The target was tRNA1(Val) (adenine(37)-N6)-methyltransferase from Cytophaga hutchinsonii: MSNSWFQFKQFTVQQDKTAMKVCTDSCVFGATVPVTTSTYTILDIGTGTGLLALMLAQRSNADIDAVELNKDAAQQATDNFFNSPWNERLHVHTCSIQDYFKFTTKQYDLIVCNPPFFSASLKTGNTSKDMALHQSHLLIDELIQVVSFMLKQSGDAYLLISIYEEVNFFQAANRVGLNVKRFQEMYDNETKLIRYVLHLRKDTEHMDHETQNFIIRSADKQYTAQFVEVLRAFYLNL

The starting design was a 66-residue minibinder: MEETEEERAERVAKLIVDEVEQLAKRKGRPVEEVEAVILHYVEVLGIIFDVSEKEILRRVKKRLER

The two are predicted to dock like this:
């Protein structure tokens, strides 16, 4: 393991080098999710190492609740938050998002989620019955209902998803009357679409945006000007 | 402190009714036009809170009659 951490301009994330590829997608997500002067409370579902919460803390003055089921990841997020400039605004909750929802009455201006939370639940060695219950439809419905109940009336949710999951997320949002629109198409290069970002709201206000194309690398494998512009505040050598 | 199933059912029914009433208001539609949403909430929240759908739905219907 060549690096146990990733150094950003203003904070450090303890993590394995293998996570760097997932980190690039997550870094674009964290840098491009809309944040406004009215964003006072943020929920980060499935925070992992805390990367997304840290990036949002850098871009806002919000209080951030970061929920993570895996105890080792939650401890790592706790340590990363403690060592950051924004420790007093970053809070880790070591539990499932379902349990968090059951035991809190908080609602949020912004909710963000990068689906490693779903993958981690499926991989925890649950019984065959638990694996069947965690099939994409039920897991997505549970997440979407939690988002619906925990989102303020004027709040925004953004989900970084696989391009293959979009139909299921749209169907789940429609089942609870939550408005959903594709916010971003993320490309590894000009020809390789890798992720979607979905935007969800209770009302239709501020949802008439055009879908943004985000391209990480050009054909020569250099970061695009687009990538440099949004990640310059984070990456050391940009 | 653990809730009884009856306490959980009542709390879930309240959550559903409050959310459905806000949804109906946003859409400018009566609650009757969002019955499918109610049934879906009952199904999934019943799983999350470990409460029978029958007990949730009974309480939801009672609250909506008021």

The site was a mostly helical surface of the target, with Q98, F101 and K102 on one side, L138 through F149 in the middle, and R175, V176 and G177 on the other. The binder's second helix lay across it, presenting H40, Y41, V44 and several hydrophobic neighbors. Its first helix added contacts around the target's S148, F149, Q153 and K202. All structures here were computed, and every binding effect is a prediction rather than a measurement.

Following L23Y, in the binder's first helix, the complex was predicted to be less stable. Tyrosine rested against the target's G177 just as leucine had, but the binder's R26 lost its hold on target Q153 and D203, and its V37 came away from target V176. The larger ring may have disturbed its neighbors. The starting design remained the current lead.

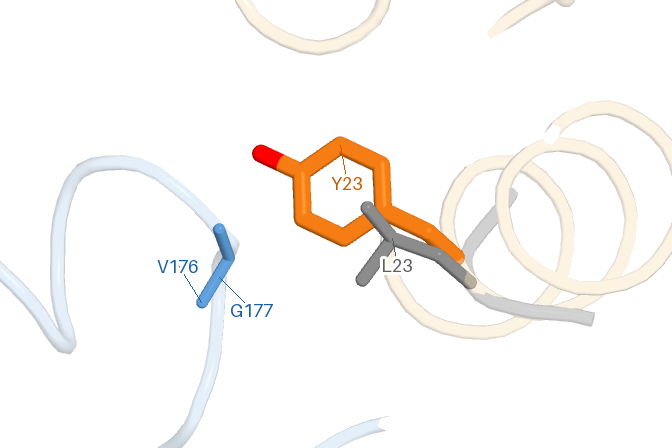
L23Y beside target V176 and G177, with the old side chain in gray, the new one in orange and target residues in blue. These views use one predicted model apiece and draw its polar contacts as dashes; the description keeps to bonds found in a majority of the models.

With V44L, in the second helix, engagement with the target was expected to be impaired. Valine had nestled among the target's D141, E142 and Q145, whereas leucine missed E142. The binder's R11 and L15 also lost their contacts, suggesting that even one extra carbon changed how the binder sat. Valine stayed.

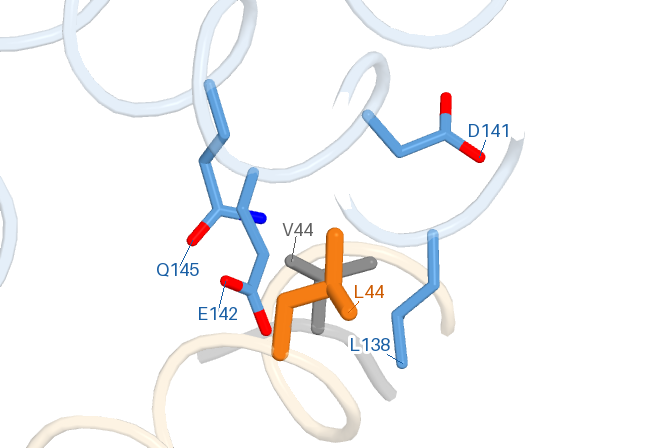
V44L with target L138, D141, E142 and Q145.

According to the model, E19Q in the first helix likely enhanced binding. Glutamate had hydrogen-bonded to the target's S148, leaned on F149 and formed a salt bridge with K202. Glutamine gave up the salt bridge, kept the rest and added a hydrogen bond to the S148 backbone. An amide can donate a hydrogen bond where a charged carboxylate cannot, which may explain the gain. The binder's H40 also picked up a hydrogen bond to target Q145. This design became the current lead.

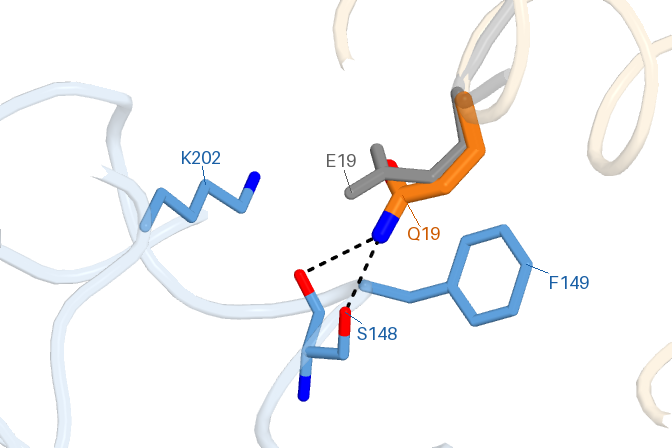
E19Q with target S148, F149 and K202.

After H40T and I48G were made together in the second helix, the modeled complex was far less stable. H40 had contacted the target's D141, Q145 and R175, while I48 had lain against Q98, K102 and E142. The new binder could not be placed reliably. Both substitutions removed bulk, and glycine also tends to weaken helices, but neither could be blamed individually. Both were dropped.

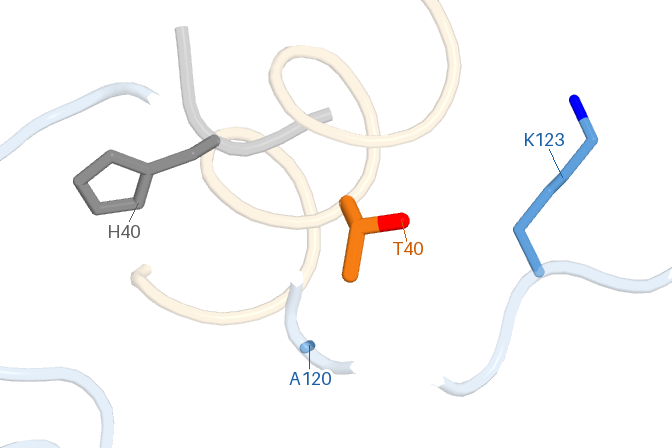
H40T, with the old binder laid onto the new pose, near target A120 and K123.

When the binder took on V37T, its predicted engagement was roughly preserved. Threonine, similar in shape to valine, kept this second-helix position against the target's V176 and added a hydrogen bond to the R175 backbone. The binder's Y41 gained one to the backbone of target V176, while its H40 lost one to target D141. The changes may have offset each other, and the current lead stood.

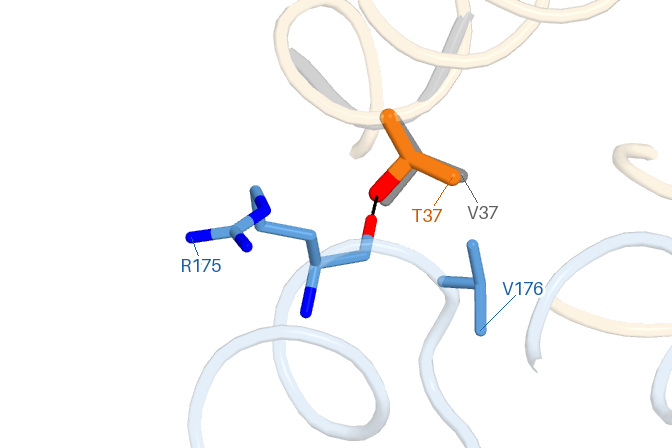
V37T with target R175 and V176.

Pairing V37T with H40Y likely enhanced binding slightly, the model indicated. T37 again bonded to the backbone of the target's R175. Tyrosine kept histidine's contacts with target D141 and R175, lost the side-chain hydrogen bond to Q145 and reached V176. Since V37T alone had made little difference, the larger ring probably helped, either by itself or in concert with threonine. Both substitutions were carried forward.

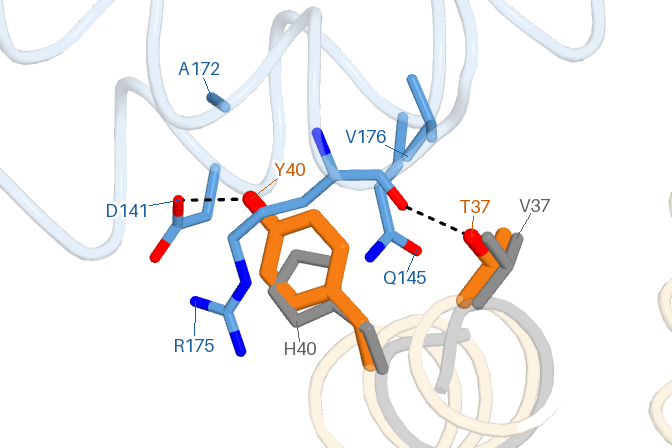
H40Y and V37T with target D141, Q145, A172, R175 and V176.

Following V34F, also in the second helix, the complex was computed to be more stable. Neither valine nor phenylalanine made lasting contact with the target. Elsewhere, the binder's L15 settled against target F149 and its T37 slipped off target V176, but these shifts did not clearly explain the result. F34 joined the current lead.

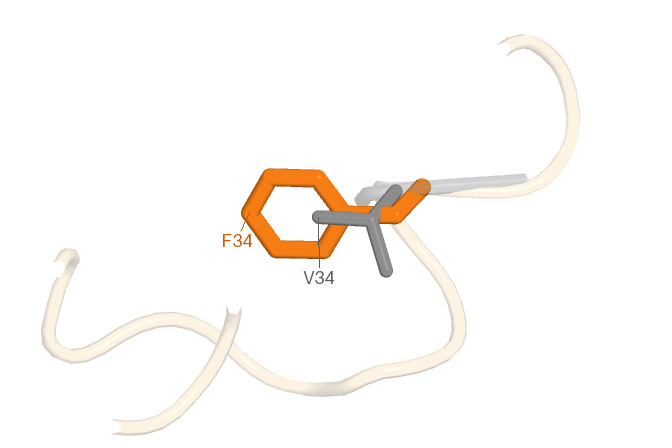
V34F, with no target residue close enough to be drawn.

With Y40F, engagement was expected to hold about steady. Removing the hydroxyl cost the hydrogen bond to the target's D141, yet the ring still covered D141, Q145, R175 and V176, and the binder's T37 regained its contact with V176. Ring packing therefore seemed to matter more here than the hydroxyl. The current lead kept tyrosine.

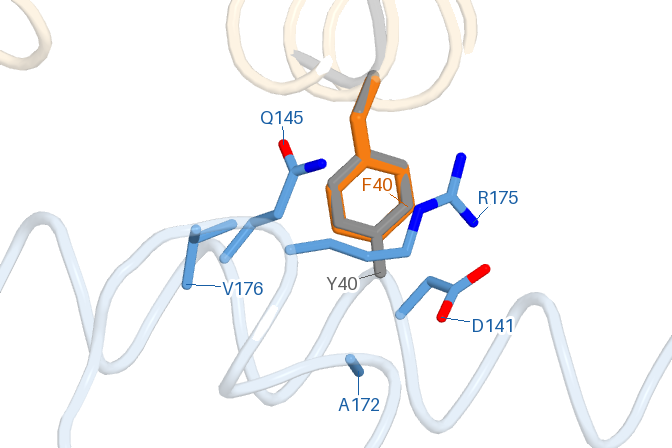
Y40F with target D141, Q145, A172, R175 and V176.

In the model, L23M likely had little effect on binding. Leucine had sat against the target's G177, while methionine only grazed V176 and G177. The binder's R26 and K27 gained contacts with target D203 and G177, respectively, but its L15 left target F149 and its I48 lost a backbone hydrogen bond to target K102. The trade looked even, and leucine stayed.

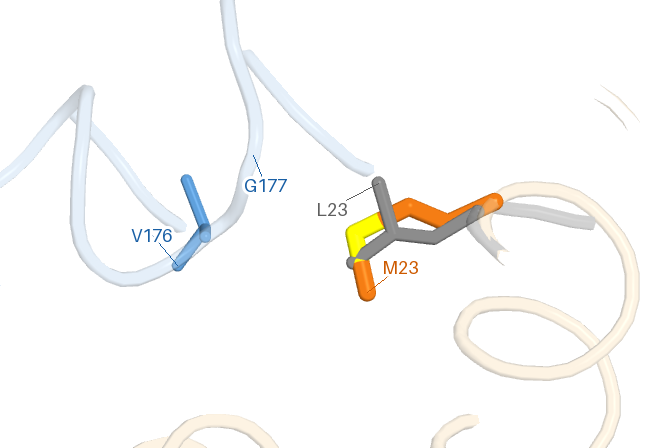
L23M with target V176 and G177.

After Q19N, the predicted complex was less stable. Asparagine still hydrogen-bonded to the target's S148 and touched F149, but the bond to the S148 backbone disappeared, as did the one between the binder's I48 backbone and target K102. The same amide on a shorter side chain apparently lacked the reach, so glutamine was retained.

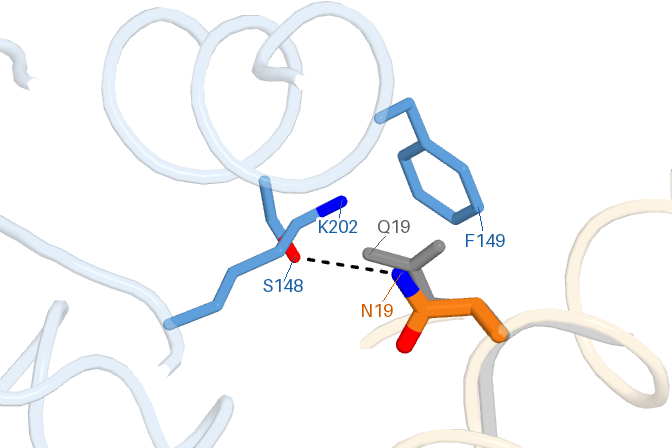
Q19N with target S148, F149 and K202.

When the binder took on V44Y, its modeled engagement was severely impaired. Tyrosine made a new hydrogen bond to the target's D141 but, like leucine, lost valine's contact with E142. The binder's L15 and I47 lifted off target F149 and L138, and its I48 lost the bond to target K102. A new salt bridge between binder E43 and target K123 did not compensate. The ring was probably too large for this spot, and the design was set aside.

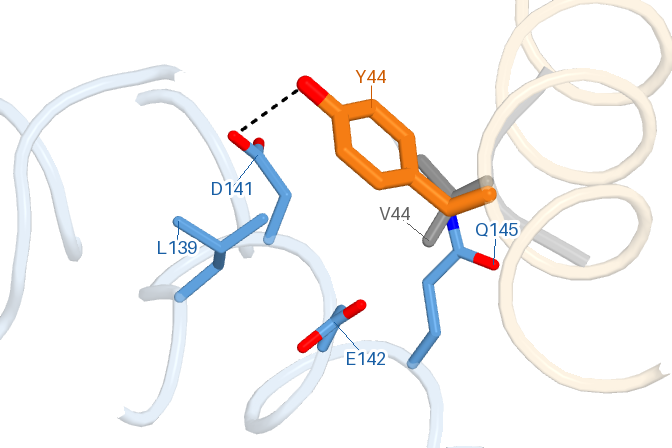
V44Y with target L139, D141, E142 and Q145.

By the model's account, Q19E likely diminished binding sharply. Restoring the original glutamate brought back the salt bridge with the target's K202 but removed the hydrogen bond to the S148 backbone. The binder's Q22 also lost its bond to target Q153. Once again, a well-placed neutral amide appeared to be worth more than the charge pair, and Q19 stayed.

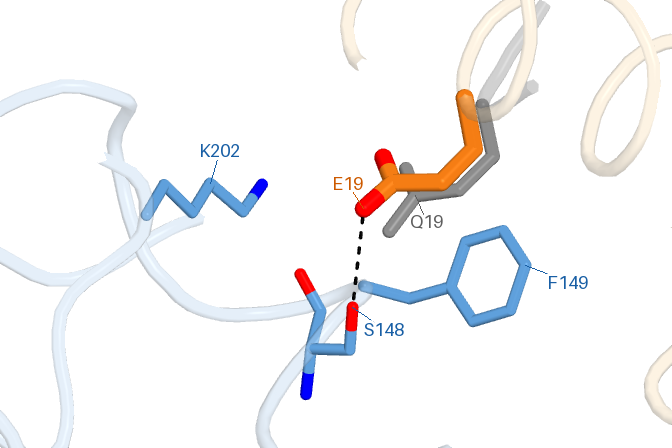
Q19E with target S148, F149 and K202.

Following V44K, the complex was predicted to be far less stable. Lysine might seem a natural partner for the target's acidic D141 and E142, which valine had touched, but no dependable binding arrangement emerged, so there were no new contacts to interpret. Taken with leucine and tyrosine, the result suggested limited room at this position. The current lead kept valine.

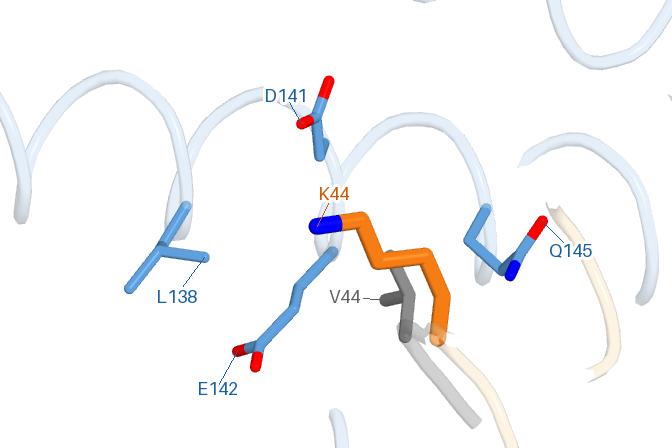
V44K with target L138, D141, E142 and Q145.

With Q19Y, engagement was expected to be impaired. Tyrosine lay against the target's S148 and F149 and bonded to the V176 backbone, but it gave up glutamine's hydrogen bonds to S148. The binder's Y40 gained contact with target A172, while its Q22 and R26 lost their bonds to target Q153. Like glutamate and asparagine, tyrosine missed the S148 backbone, a plausible shared weakness. It was not kept.

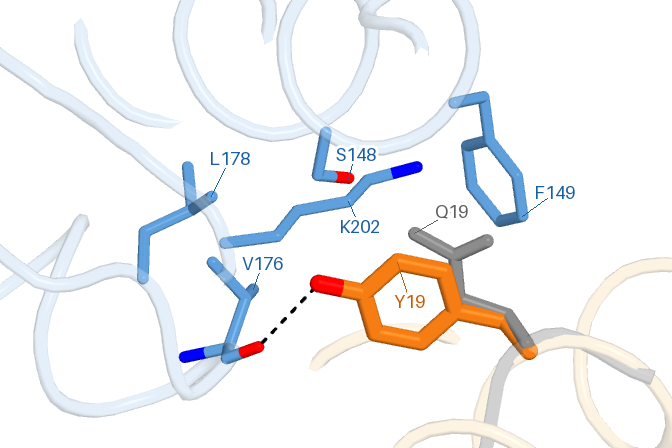
Q19Y with target S148, F149, V176, L178 and K202.

The model suggested that Q22H, in the first helix, likely left binding about the same. Glutamine had hydrogen-bonded to Q153 in a target loop, whereas histidine merely brushed it, and the binder's I48 lost its backbone bond to target K102. Neither bond seemed essential in this design, and the current lead was unchanged.

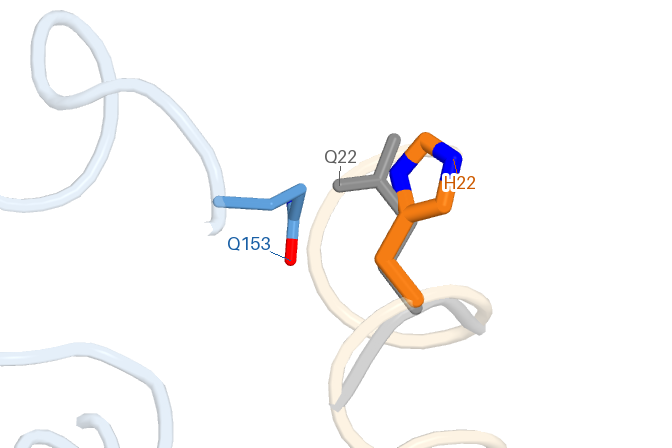
Q22H with target Q153.

The best design overall carried E19Q, V34F, V37T and H40Y, and was predicted to bind far better than the starting one: MEETEEERAERVAKLIVDQVEQLAKRKGRPVEEFEATILYYVEVLGIIFDVSEKEILRRVKKRLER

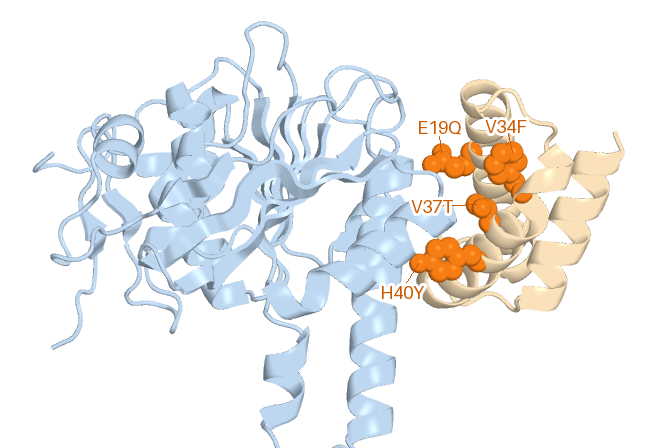
The whole final complex, with the target in pale blue, the binder in pale orange and the side chains changed by E19Q, V34F, V37T and H40Y as orange spheres.

Against this target, the predictions favor a compact valine at binder position 44, facing the target's D141, E142 and Q145, and a glutamine at position 19 that reaches both the side chain and backbone of target S148. Position 40 suits tyrosine or phenylalanine spread across target D141, Q145, R175 and V176, with threonine nearby at 37. Phenylalanine at 34 is also favored, for reasons the contacts leave unclear.

Around these positions, the binder's L15, Y41 and L45 cover target F149, its I47 meets target L138, and its I48 and F49 lie around target K102. These contacts suggest keeping hydrophobic or aromatic side chains there, although none of those residues was changed on its own. The edges allow some freedom, with histidine tolerated at binder position 22 and methionine at 23.

The predictions argue against larger side chains at 44, tyrosine at 23, trimming 40 and 48 together, and glutamate, asparagine or tyrosine at 19, even when the replacement offers a new salt bridge or hydrogen bond.